# Mutational analysis of a nanobody on the receiver surface of KdpE

The nanobody covers a largely helical face of KdpE, the KDP operon transcriptional regulatory protein from *Acinetobacter*, a response regulator linked to potassium uptake. This face combines greasy side chains, a tryptophan among them, with several glutamates and a glutamine. Both the structures and the binding outcomes reported here were computed from models of the complex; none was measured.

Target sequence: MPEQNVSTSSMTNVLIIDDETQIRKFLDIALRAQGYKTLLAENGQKGLEILALHGADLVILDLGLPDLDGAEVLAELRVWSHVPVIVLSVRSREEEKVKLLDAGAQ

Starting nanobody: QVQLVESGGGLVQPGGSLRLSCAASRSLSDAVYAGWYRQAPGKERESVASHFRTLRIFYADSVKGRFTISRDNAKNTVYLQMNSLKPEDTAVYYCTTKSRGAPDASWGQGTQVTVSS

A model of the two together, with the target as the first chain:
Amino acid sequence: MPEQNVSTSSMTNVLIIDDETQIRKFLDIALRAQGYKTLLAENGQKGLEILALHGADLVILDLGLPDLDGAEVLAELRVWSHVPVIVLSVRSREEEKVKLLDAGAQ
Amino acid sequence: QVQLVESGGGLVQPGGSLRLSCAASRSLSDAVYAGWYRQAPGKERESVASHFRTLRIFYADSVKGRFTISRDNAKNTVYLQMNSLKPEDTAVYYCTTKSRGAPDASWGQGTQVTVSS
């Protein structure tokens, strides 16, 4: 099958699951500036629904969600999806965001 | 390819009850997600109830305590019991399931629920 070149002809779709509006907006803006498309979820339930219905190429998952433990979200989605997941911890969320942006920019 | 057919909709008075059924063409025992969505005229489709494999059942705040999703695997049917219905519950209700390994969720054609005196 022909392989799609995501770096030059199509946009990678990133699902952001984070309950903090400022963090979601920061990641949304930063990722879109780097040429990604974004899907936003304010809690674990919504994130799982979006992933099931629309899919994503990458998931950014905050562990501190209001409705579910982030580990519960990961365990559930791994029942039916192999999508790569970047997990943010409470202690290093800003550092993880910077690392993600640097990797995506490169 | 799971085909889903909703039934049980209709006209009901405020405070009344309806039970929606969603019949699947194949076994639901391997479904990893089942849910109910609704769409009122001129509005976006919204999640009403979500049943994942390993998690508790989720309901929209607007229906919590009034609606109950359930499943009968022997009949390959997902249900939505709707109690204490209000005019704002008026919508087309859609059933959806995600089978293990399927690329996309399956959707039914929808059933109309109208709550009006």
């Amino acid at each position: 099958m022909p392989e799609q070149n995501v770096s030059t002809s199509s946009m990678t779709n990133v699902l952001i699951i984070d309950d903090e509006t400022q963090i979601r907006k920061f990641l949304d803006i930063a990722l879109r500036a780097q040429g990604y498309k974004t899907l936003l979820a304010e809690n674990g339930q919504k994130g799982l629904e979006i992933l099931a219905l629309h899919g994503a190429d990458l998931v950014i998952l905050d562990l501190g969600l209001p409705d579910l433990d982030g580990a519960e979200v990961l365990a559930e989605l791994r029942v039916w999806s192999h999508v790569p997941v970047i997990v943010l911890s409470v202690r290093s969320r800003e550092e993880e965001k910077v690392k993600l942006l640097d990797a995506g920019a490169q | 390819q799971v085909q889903l057919v909703e039934s049980g909709g209709g006209l009901v008075q405020p405070g009344g009850s309806l039970r929606l059924s969603c019949a699947a063409s194949r076994s639901l025992s391997d479904a990893v997600y089942a849910g109910w969505y609704r769409q009122a005229p001129g509005k976006e489709r919204e999640s009403v109830a979500s049943h994942f494999r390993t998690l508790r059942i989720f309901y929209a705040d607007s229906v919590k305590g009034r609606f109950t999703i359930s499943r009968d695997n022997a009949k390959n049917t997902v249900y939505l019991q709707m109690n204490s219905l209000k005019p704002e519950d008026t919508a087309v209700y859609y059933c959806t399931t995600k089978s293990r390994g399927a690329p996309d969720a399956s959707w039914g054609q929808g059933t109309q629920v109208t709550v009006s005196s």

Residues were numbered sequentially along each chain. In the starting model, binder Val32 in CDR1 packed on target Trp80. In CDR2, binder Phe52 lay against target Leu48, Glu49 and Glu76, while binder Thr54 hydrogen-bonded to target Glu76 through both its backbone and its side chain. From CDR3, the side chain of binder Arg100 hydrogen-bonded to the backbone of target Val79, and binder Ala105 packed on target Leu53. Framework residues Tyr37 and Ser47 of the binder hydrogen-bonded to target Glu49. This nanobody was the first template, and each mutation was judged against the best design so far.

## CDR1 and CDR3 over target Trp80 and Leu53

Trial 1 tested V32G in CDR1. With V32G, predicted binding came out about equal to the template, which was kept. Val32 had packed on target Trp80; Gly32 only grazed target Trp80 and Glu76, and the hydrogen bond from binder Tyr37 to target Glu49 disappeared. The valine side chain probably contributed little here.

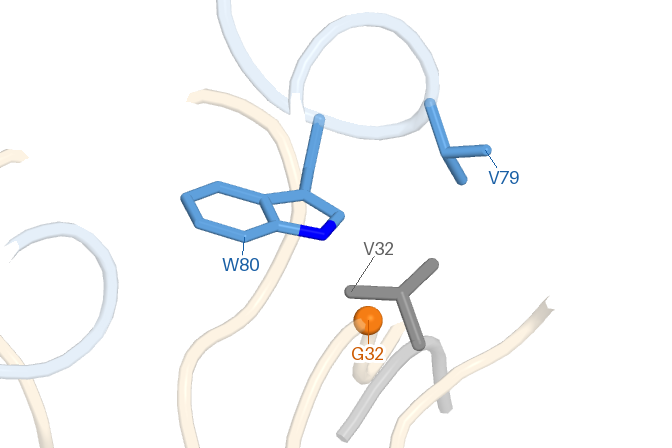
Close-up of V32G near target Val79 and Trp80, with the old side chain in gray, the new one in orange and target residues in blue. Here and below, any dashes link polar atoms that lie close in one sampled model; the discussion ignores those that don't recur across predictions.

Trial 2 tested A105Y in CDR3. The binder with A105Y was predicted to bind the target far less avidly than the template, so the mutation was dropped. Ala105 had packed its small side chain on target Leu53, whereas the tyrosine variant could not be placed reliably on the target. The bulky ring was probably too large for a site occupied by a methyl group.

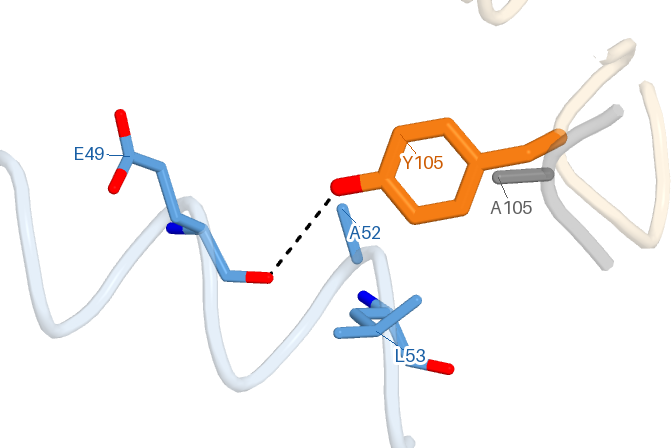
Close-up of A105Y beside target Glu49, Ala52 and Leu53.

Trial 3 tested A34M in CDR1. The binder was changed by A34M, and the predicted effect on binding was an enhancement; Met34 was carried forward into the template. Neither Ala34 nor Met34 made a steady target contact, and binder Phe58 lost its packing on target Leu68. The contacts therefore do not explain the gain.

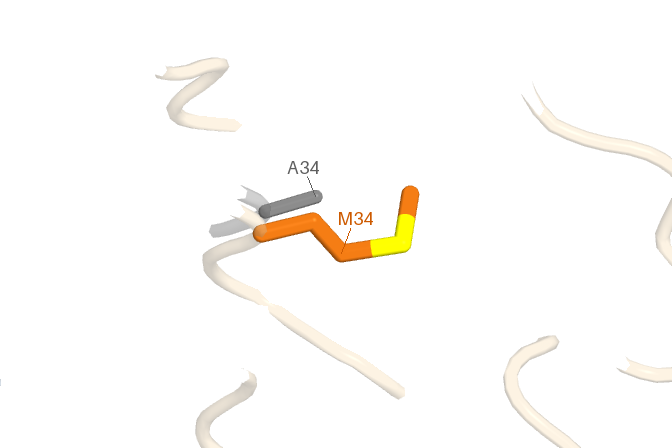
Close-up of A34M, with no target residue close enough to be drawn.

## CDR2 along target Glu76 and Trp80

Trial 4 tested L55M in CDR2. Once L55M was considered, binding was expected to decrease relative to the template, which stayed unchanged. Leu55 had packed on target Glu76, but Met55 held no steady contact. Binder Thr54 gained packing on target Glu76 and Val79, while hydrogen bonds from binder Tyr37 to target Glu49 and from binder Ser50 to target Gln45 were lost. The more flexible methionine may have been harder to hold in place.

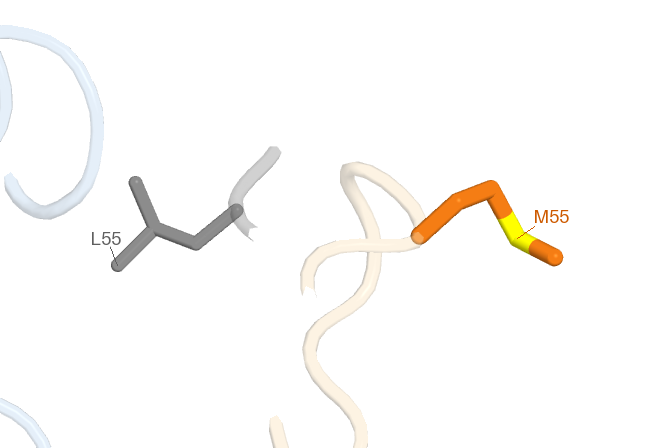
Close-up of L55M, with the old binder laid onto the new pose and no target residue close enough to be drawn.

Trial 5 tested T54R in CDR2. With T54R, predicted binding came out about equal to the template, and Thr54 was retained. The backbone hydrogen bond to target Glu76 persisted. The threonine side chain's own hydrogen bond to that glutamate gave way to arginine packing on target Glu76 and Val79, an exchange that probably balanced out.

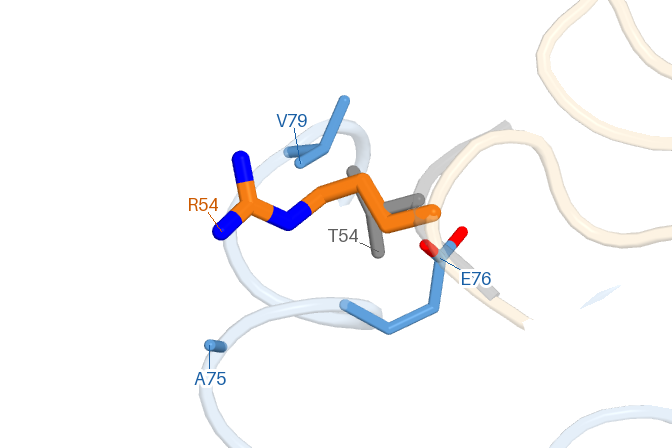
Close-up of T54R near target Ala75, Glu76 and Val79.

Trial 6 tested F52Y at the center of the CDR2 contact. The binder with F52Y was predicted to bind the target far less avidly than the template, and Phe52 was kept. Phe52 had packed on target Leu48, Glu49, Ala52, Glu76 and Trp80; with tyrosine, the model gave no dependable placement. The mutation adds only a hydroxyl, so the likely problem was a polar group in a largely greasy contact.

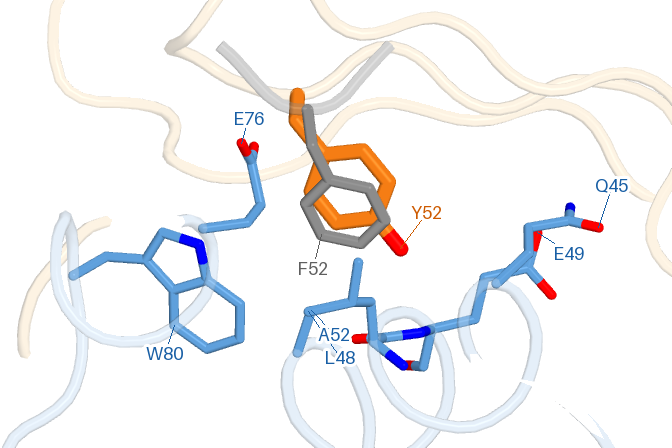
Close-up of F52Y among target Gln45, Leu48, Glu49, Ala52, Glu76 and Trp80.

Trial 7 tested R53I in CDR2. The binder was changed by R53I, and the predicted effect on binding was an enhancement; Ile53 joined Met34 in the template. Arg53 had made only a marginal contact with target Glu76, despite their opposite charges, whereas Ile53 packed on target Trp80. A greasy side chain probably suits that aromatic surface better. The gain came even though binder Tyr37 lost its hydrogen bond to target Glu49.

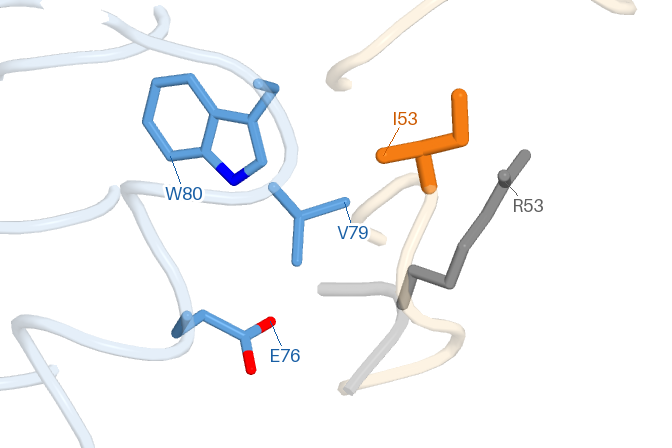
Close-up of R53I near target Glu76, Val79 and Trp80.

## CDR2 and CDR3 across target Gln45, Leu53 and His54

Trial 8 combined R56G and F58T in CDR2 with D104V in CDR3. Once the R56G, F58T and D104V variant was considered, binding was expected to increase relative to the template, and all three mutations were carried forward. Arg56 had formed a salt bridge with target Glu76, and Gly56 made no steady contact. Phe58 had packed on target Gln45, Leu48 and Leu68; Thr58 hydrogen-bonded to and packed on Gln45 alone. Asp104 had touched nothing steadily, while Val104 packed on target Leu53 and His54. The new greasy contact may have helped, but the pose also shifted, and the trial cannot divide the credit.

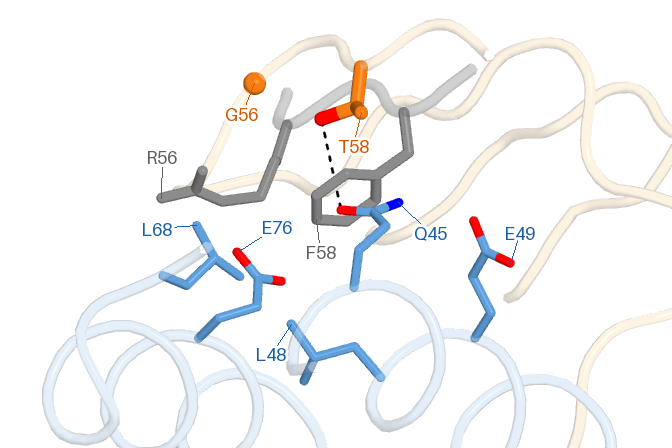
Close-up of F58T and R56G near target Gln45, Leu48, Glu49, Leu68 and Glu76.

Trial 9 tested Y33F in CDR1. With Y33F, predicted binding came out about equal to the template, and Tyr33 was retained. Both side chains packed on target Ala52, so the aromatic ring probably mattered more than the hydroxyl.

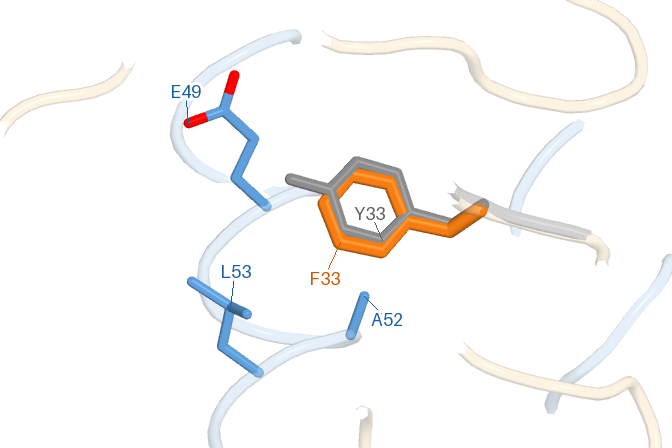
Close-up of Y33F near target Glu49, Ala52 and Leu53.

Trial 10 combined I53P and T58F in CDR2 with A105G in CDR3. The binder with these three mutations was predicted to bind the target less avidly than the template, and none was kept. Pro53 packed on target Val79, as Ile53 had, and also on Trp80. Phe58 kept the packing on target Gln45 but not threonine's hydrogen bond. Gly105 lost the packing on target Leu53, and its backbone hydrogen bond moved from target Ala52 to Leu53. Fewer side-chain contacts at positions 58 and 105 may have contributed, though the mutations were not separated.

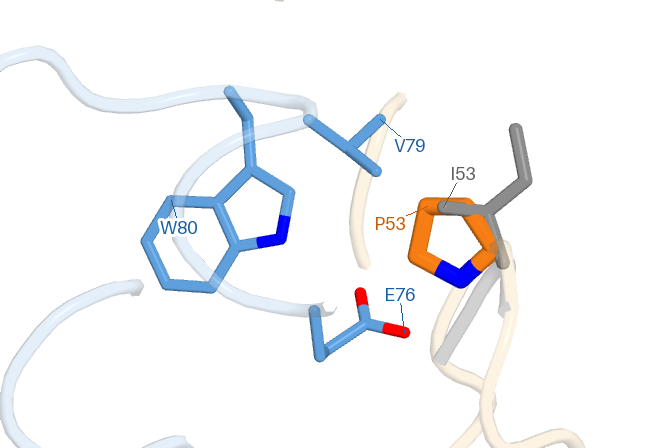
Close-up of I53P near target Glu76, Val79 and Trp80.

Trial 11 tested P103R in CDR3. The binder was changed by P103R, with no net effect predicted for binding, and the template stood. Pro103 had no steady target contact, and Arg103 only skimmed target His54. A side chain this loosely engaged would be expected to matter little.

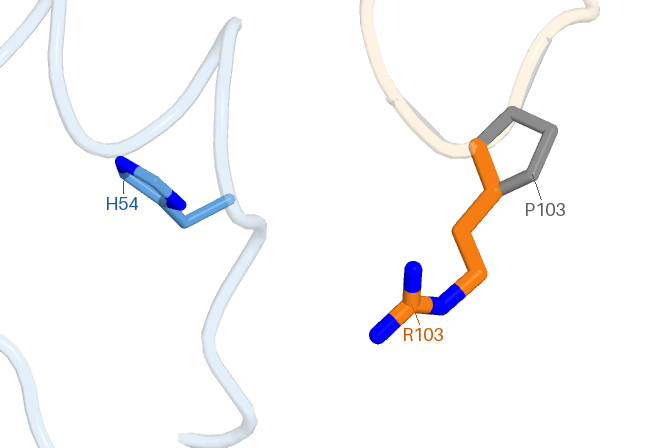
Close-up of P103R near target His54.

## Loop contacts with target Glu76, Trp80 and Leu53

Trial 12 combined V32N in CDR1, T54S in CDR2 and T96S in CDR3. Once this triple variant was considered, binding was expected to decrease greatly relative to the template, which was kept. Asn32 still packed on target Trp80, and Ser54 preserved both hydrogen bonds to target Glu76. Thr96 had packed on target Leu53, but Ser96 scarcely reached it. Binder Tyr37 also lost its hydrogen bond to target Glu49. The smaller, less greasy Ser96 may have played a part, but these changes hardly account for so large a drop.

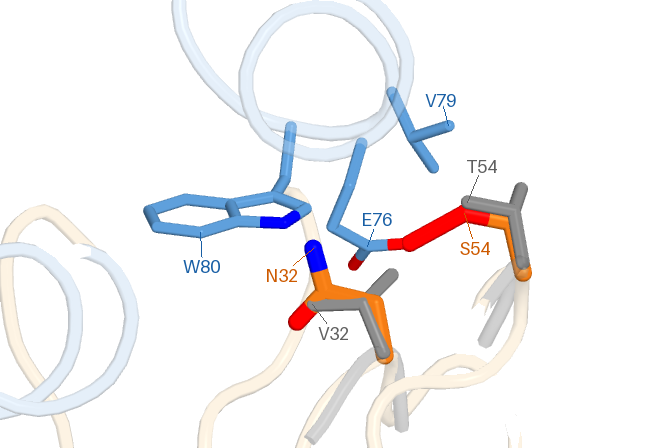
Close-up of T54S and V32N near target Glu76, Val79 and Trp80.

Trial 13 tested I57P in CDR2. With I57P, predicted binding came out about equal to the template, and Ile57 was retained. Neither residue made a steady target contact. Small gains nearby, including a hydrogen bond from binder Ser50 to target Glu49, brought no predicted advantage.

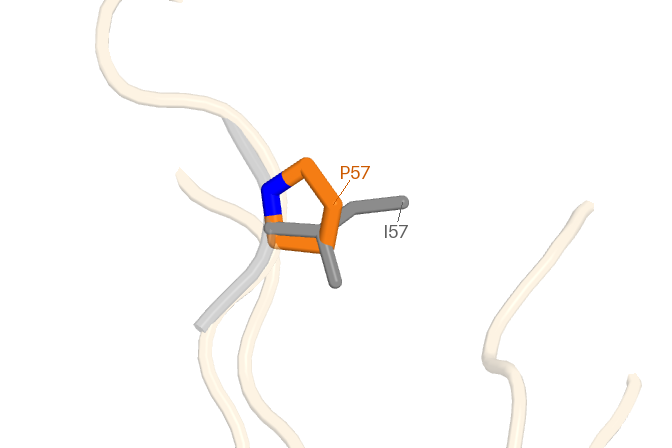
Close-up of I57P, with no target residue close enough to be drawn.

## Central CDR2 and CDR3 contacts with the target helices

Trial 14 combined S50P and F52W in CDR2 with R100K in CDR3. The binder with these three mutations was predicted to bind the target far less avidly than the template, and all were dropped. Ser50 had hydrogen-bonded to target Gln45; Pro50 only packed on it. Trp52 kept Phe52's contacts and added more, while Lys100 lost arginine's hydrogen bond to the backbone of target Val79. Lost polar contacts may outweigh the added aromatic surface, but no single mutation can be blamed.

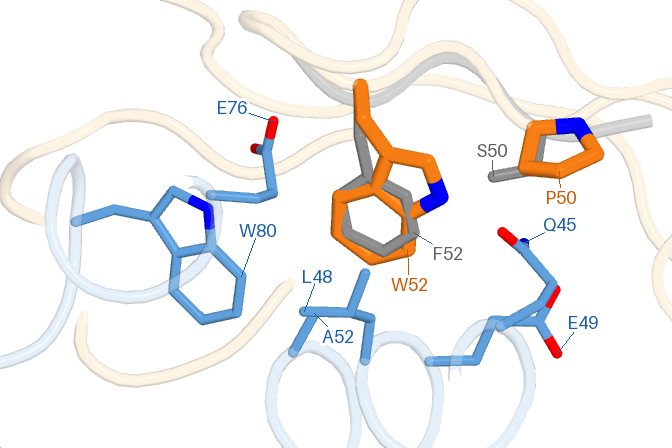
Close-up of F52W and S50P near target Gln45, Leu48, Glu49, Ala52, Glu76 and Trp80.

Trial 15 tested K98E in CDR3. The binder was changed by K98E, and the predicted effect on binding was a severe impairment; Lys98 was kept. Lys98 had packed on target Ala52 and Trp80, whereas Glu98 made only slight contact with either. Placing a negative charge on a glutamate-rich surface was probably unfavorable.

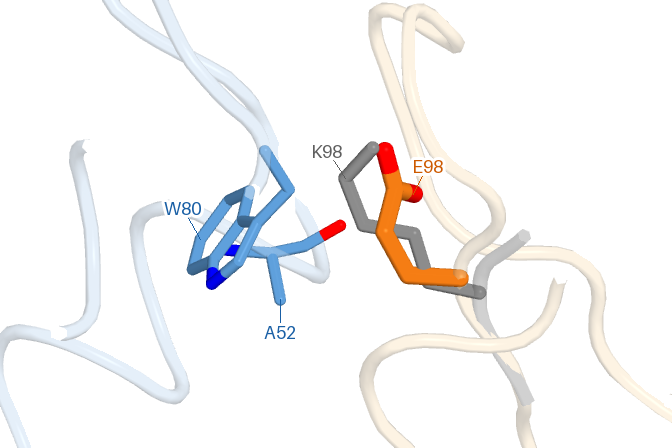
Close-up of K98E near target Ala52 and Trp80.

Trial 16 tested A105W in CDR3. Once A105W was considered, binding was expected to decrease greatly relative to the template, and Ala105 was retained. Ala105 had packed on target Leu53 and shared a backbone hydrogen bond with target Ala52. With tryptophan, no reliable placement emerged, probably because the side chain was too bulky.

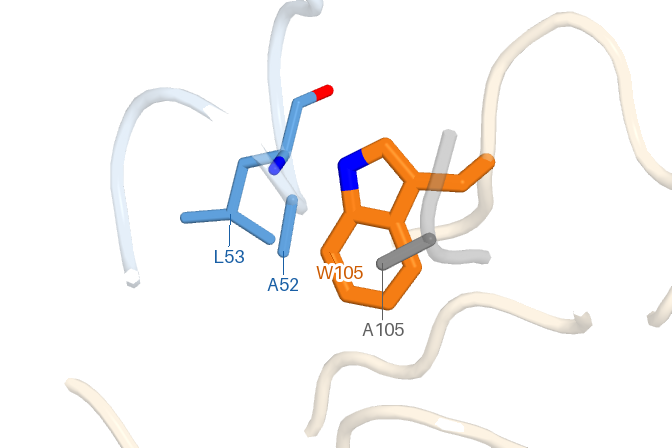
Close-up of A105W near target Ala52 and Leu53.

Trial 17 tested S50R in CDR2. With S50R, predicted binding came out weaker than for the template, which was kept. Arg50 preserved the hydrogen bond to target Gln45 and added a salt bridge with target Glu49, but it also sat close to the like-charged target Lys46. Binder Ser47 lost its hydrogen bond to target Glu49, and binder Phe52 its packing on target Trp80. The larger, charged side chain probably cost more than its salt bridge returned.

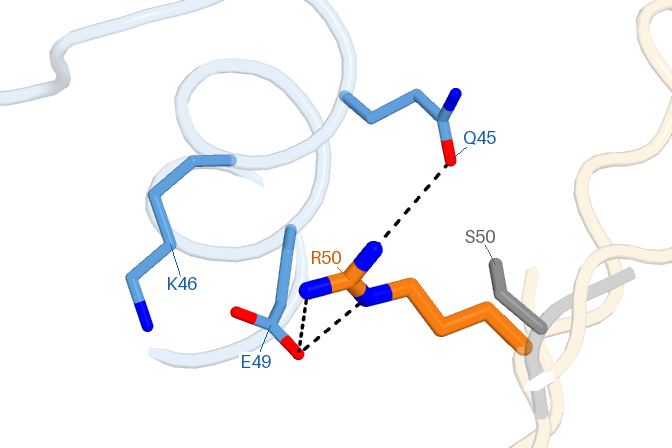
Close-up of S50R near target Gln45, Lys46 and Glu49.

Trial 18 combined S50T and F52I in CDR2 with R100K in CDR3. The binder with these three mutations was predicted to bind the target far less avidly than the template, and none was kept. Thr50 hydrogen-bonded to target Glu49 instead of Gln45. Ile52 lost Phe52's packing on target Gln45 and Glu49, and Lys100 again lacked arginine's hydrogen bond to the backbone of target Val79. The smaller, non-aromatic Ile52 may have covered the surface less well, although its share of the loss is unknown.

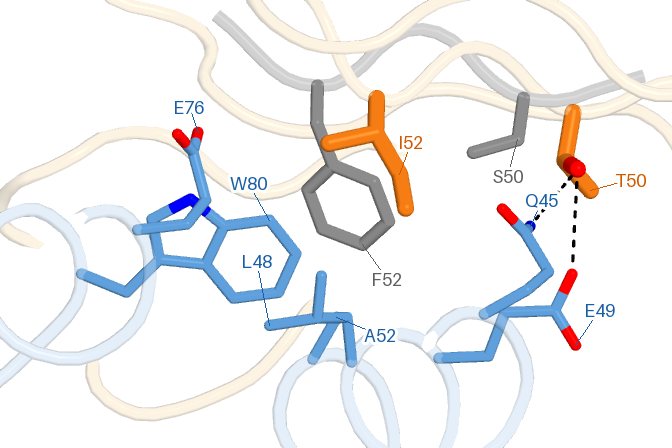
Close-up of F52I and S50T near target Gln45, Leu48, Glu49, Ala52, Glu76 and Trp80.

## The overall best design

The best design carried A34M, R53I, R56G, F58T and D104V, and was predicted to bind far more strongly than the starting nanobody.

Best nanobody: QVQLVESGGGLVQPGGSLRLSCAASRSLSDAVYMGWYRQAPGKERESVASHFITLGITYADSVKGRFTISRDNAKNTVYLQMNSLKPEDTAVYYCTTKSRGAPVASWGQGTQVTVSS

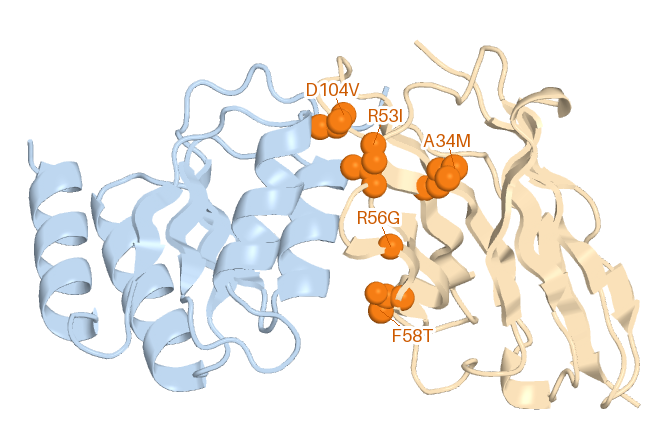
The whole complex, with the target in pale blue, the binder in pale orange and the side chains that differ from the start as orange spheres.

## What this surface asks of a binder

The predictions favor a compact, greasy center ringed by selected polar contacts. Phenylalanine is preferred at position 52, against target Leu48 and Trp80: tyrosine alone was strongly unfavorable, while tryptophan and isoleucine failed only in combinations. Position 105, against target Leu53, calls for alanine, since large aromatic rings were not tolerated; glycine was tested only alongside other mutations. Isoleucine is favored over arginine at position 53, and leucine over methionine at position 55.

Charge needs care. Lysine is favored over glutamate at position 98, and serine over arginine at position 50, even though that arginine formed a salt bridge. Arginine at position 100 appears useful for reaching the backbone of target Val79, but lysine was tried there only in combinations. At position 54, threonine and arginine were predicted to perform alike, with the backbone hydrogen bond to target Glu76 kept in both.

Gly56, Thr58 and Val104 are best treated as a set, because their separate effects are unknown. Met34 is favored for reasons the contacts do not reveal. Positions 33, 57 and 103 tolerated the single changes tried, as did position 32 in the starting design. Contact gains alone are a poor guide: several variants gained contacts yet were predicted to bind no better, or worse.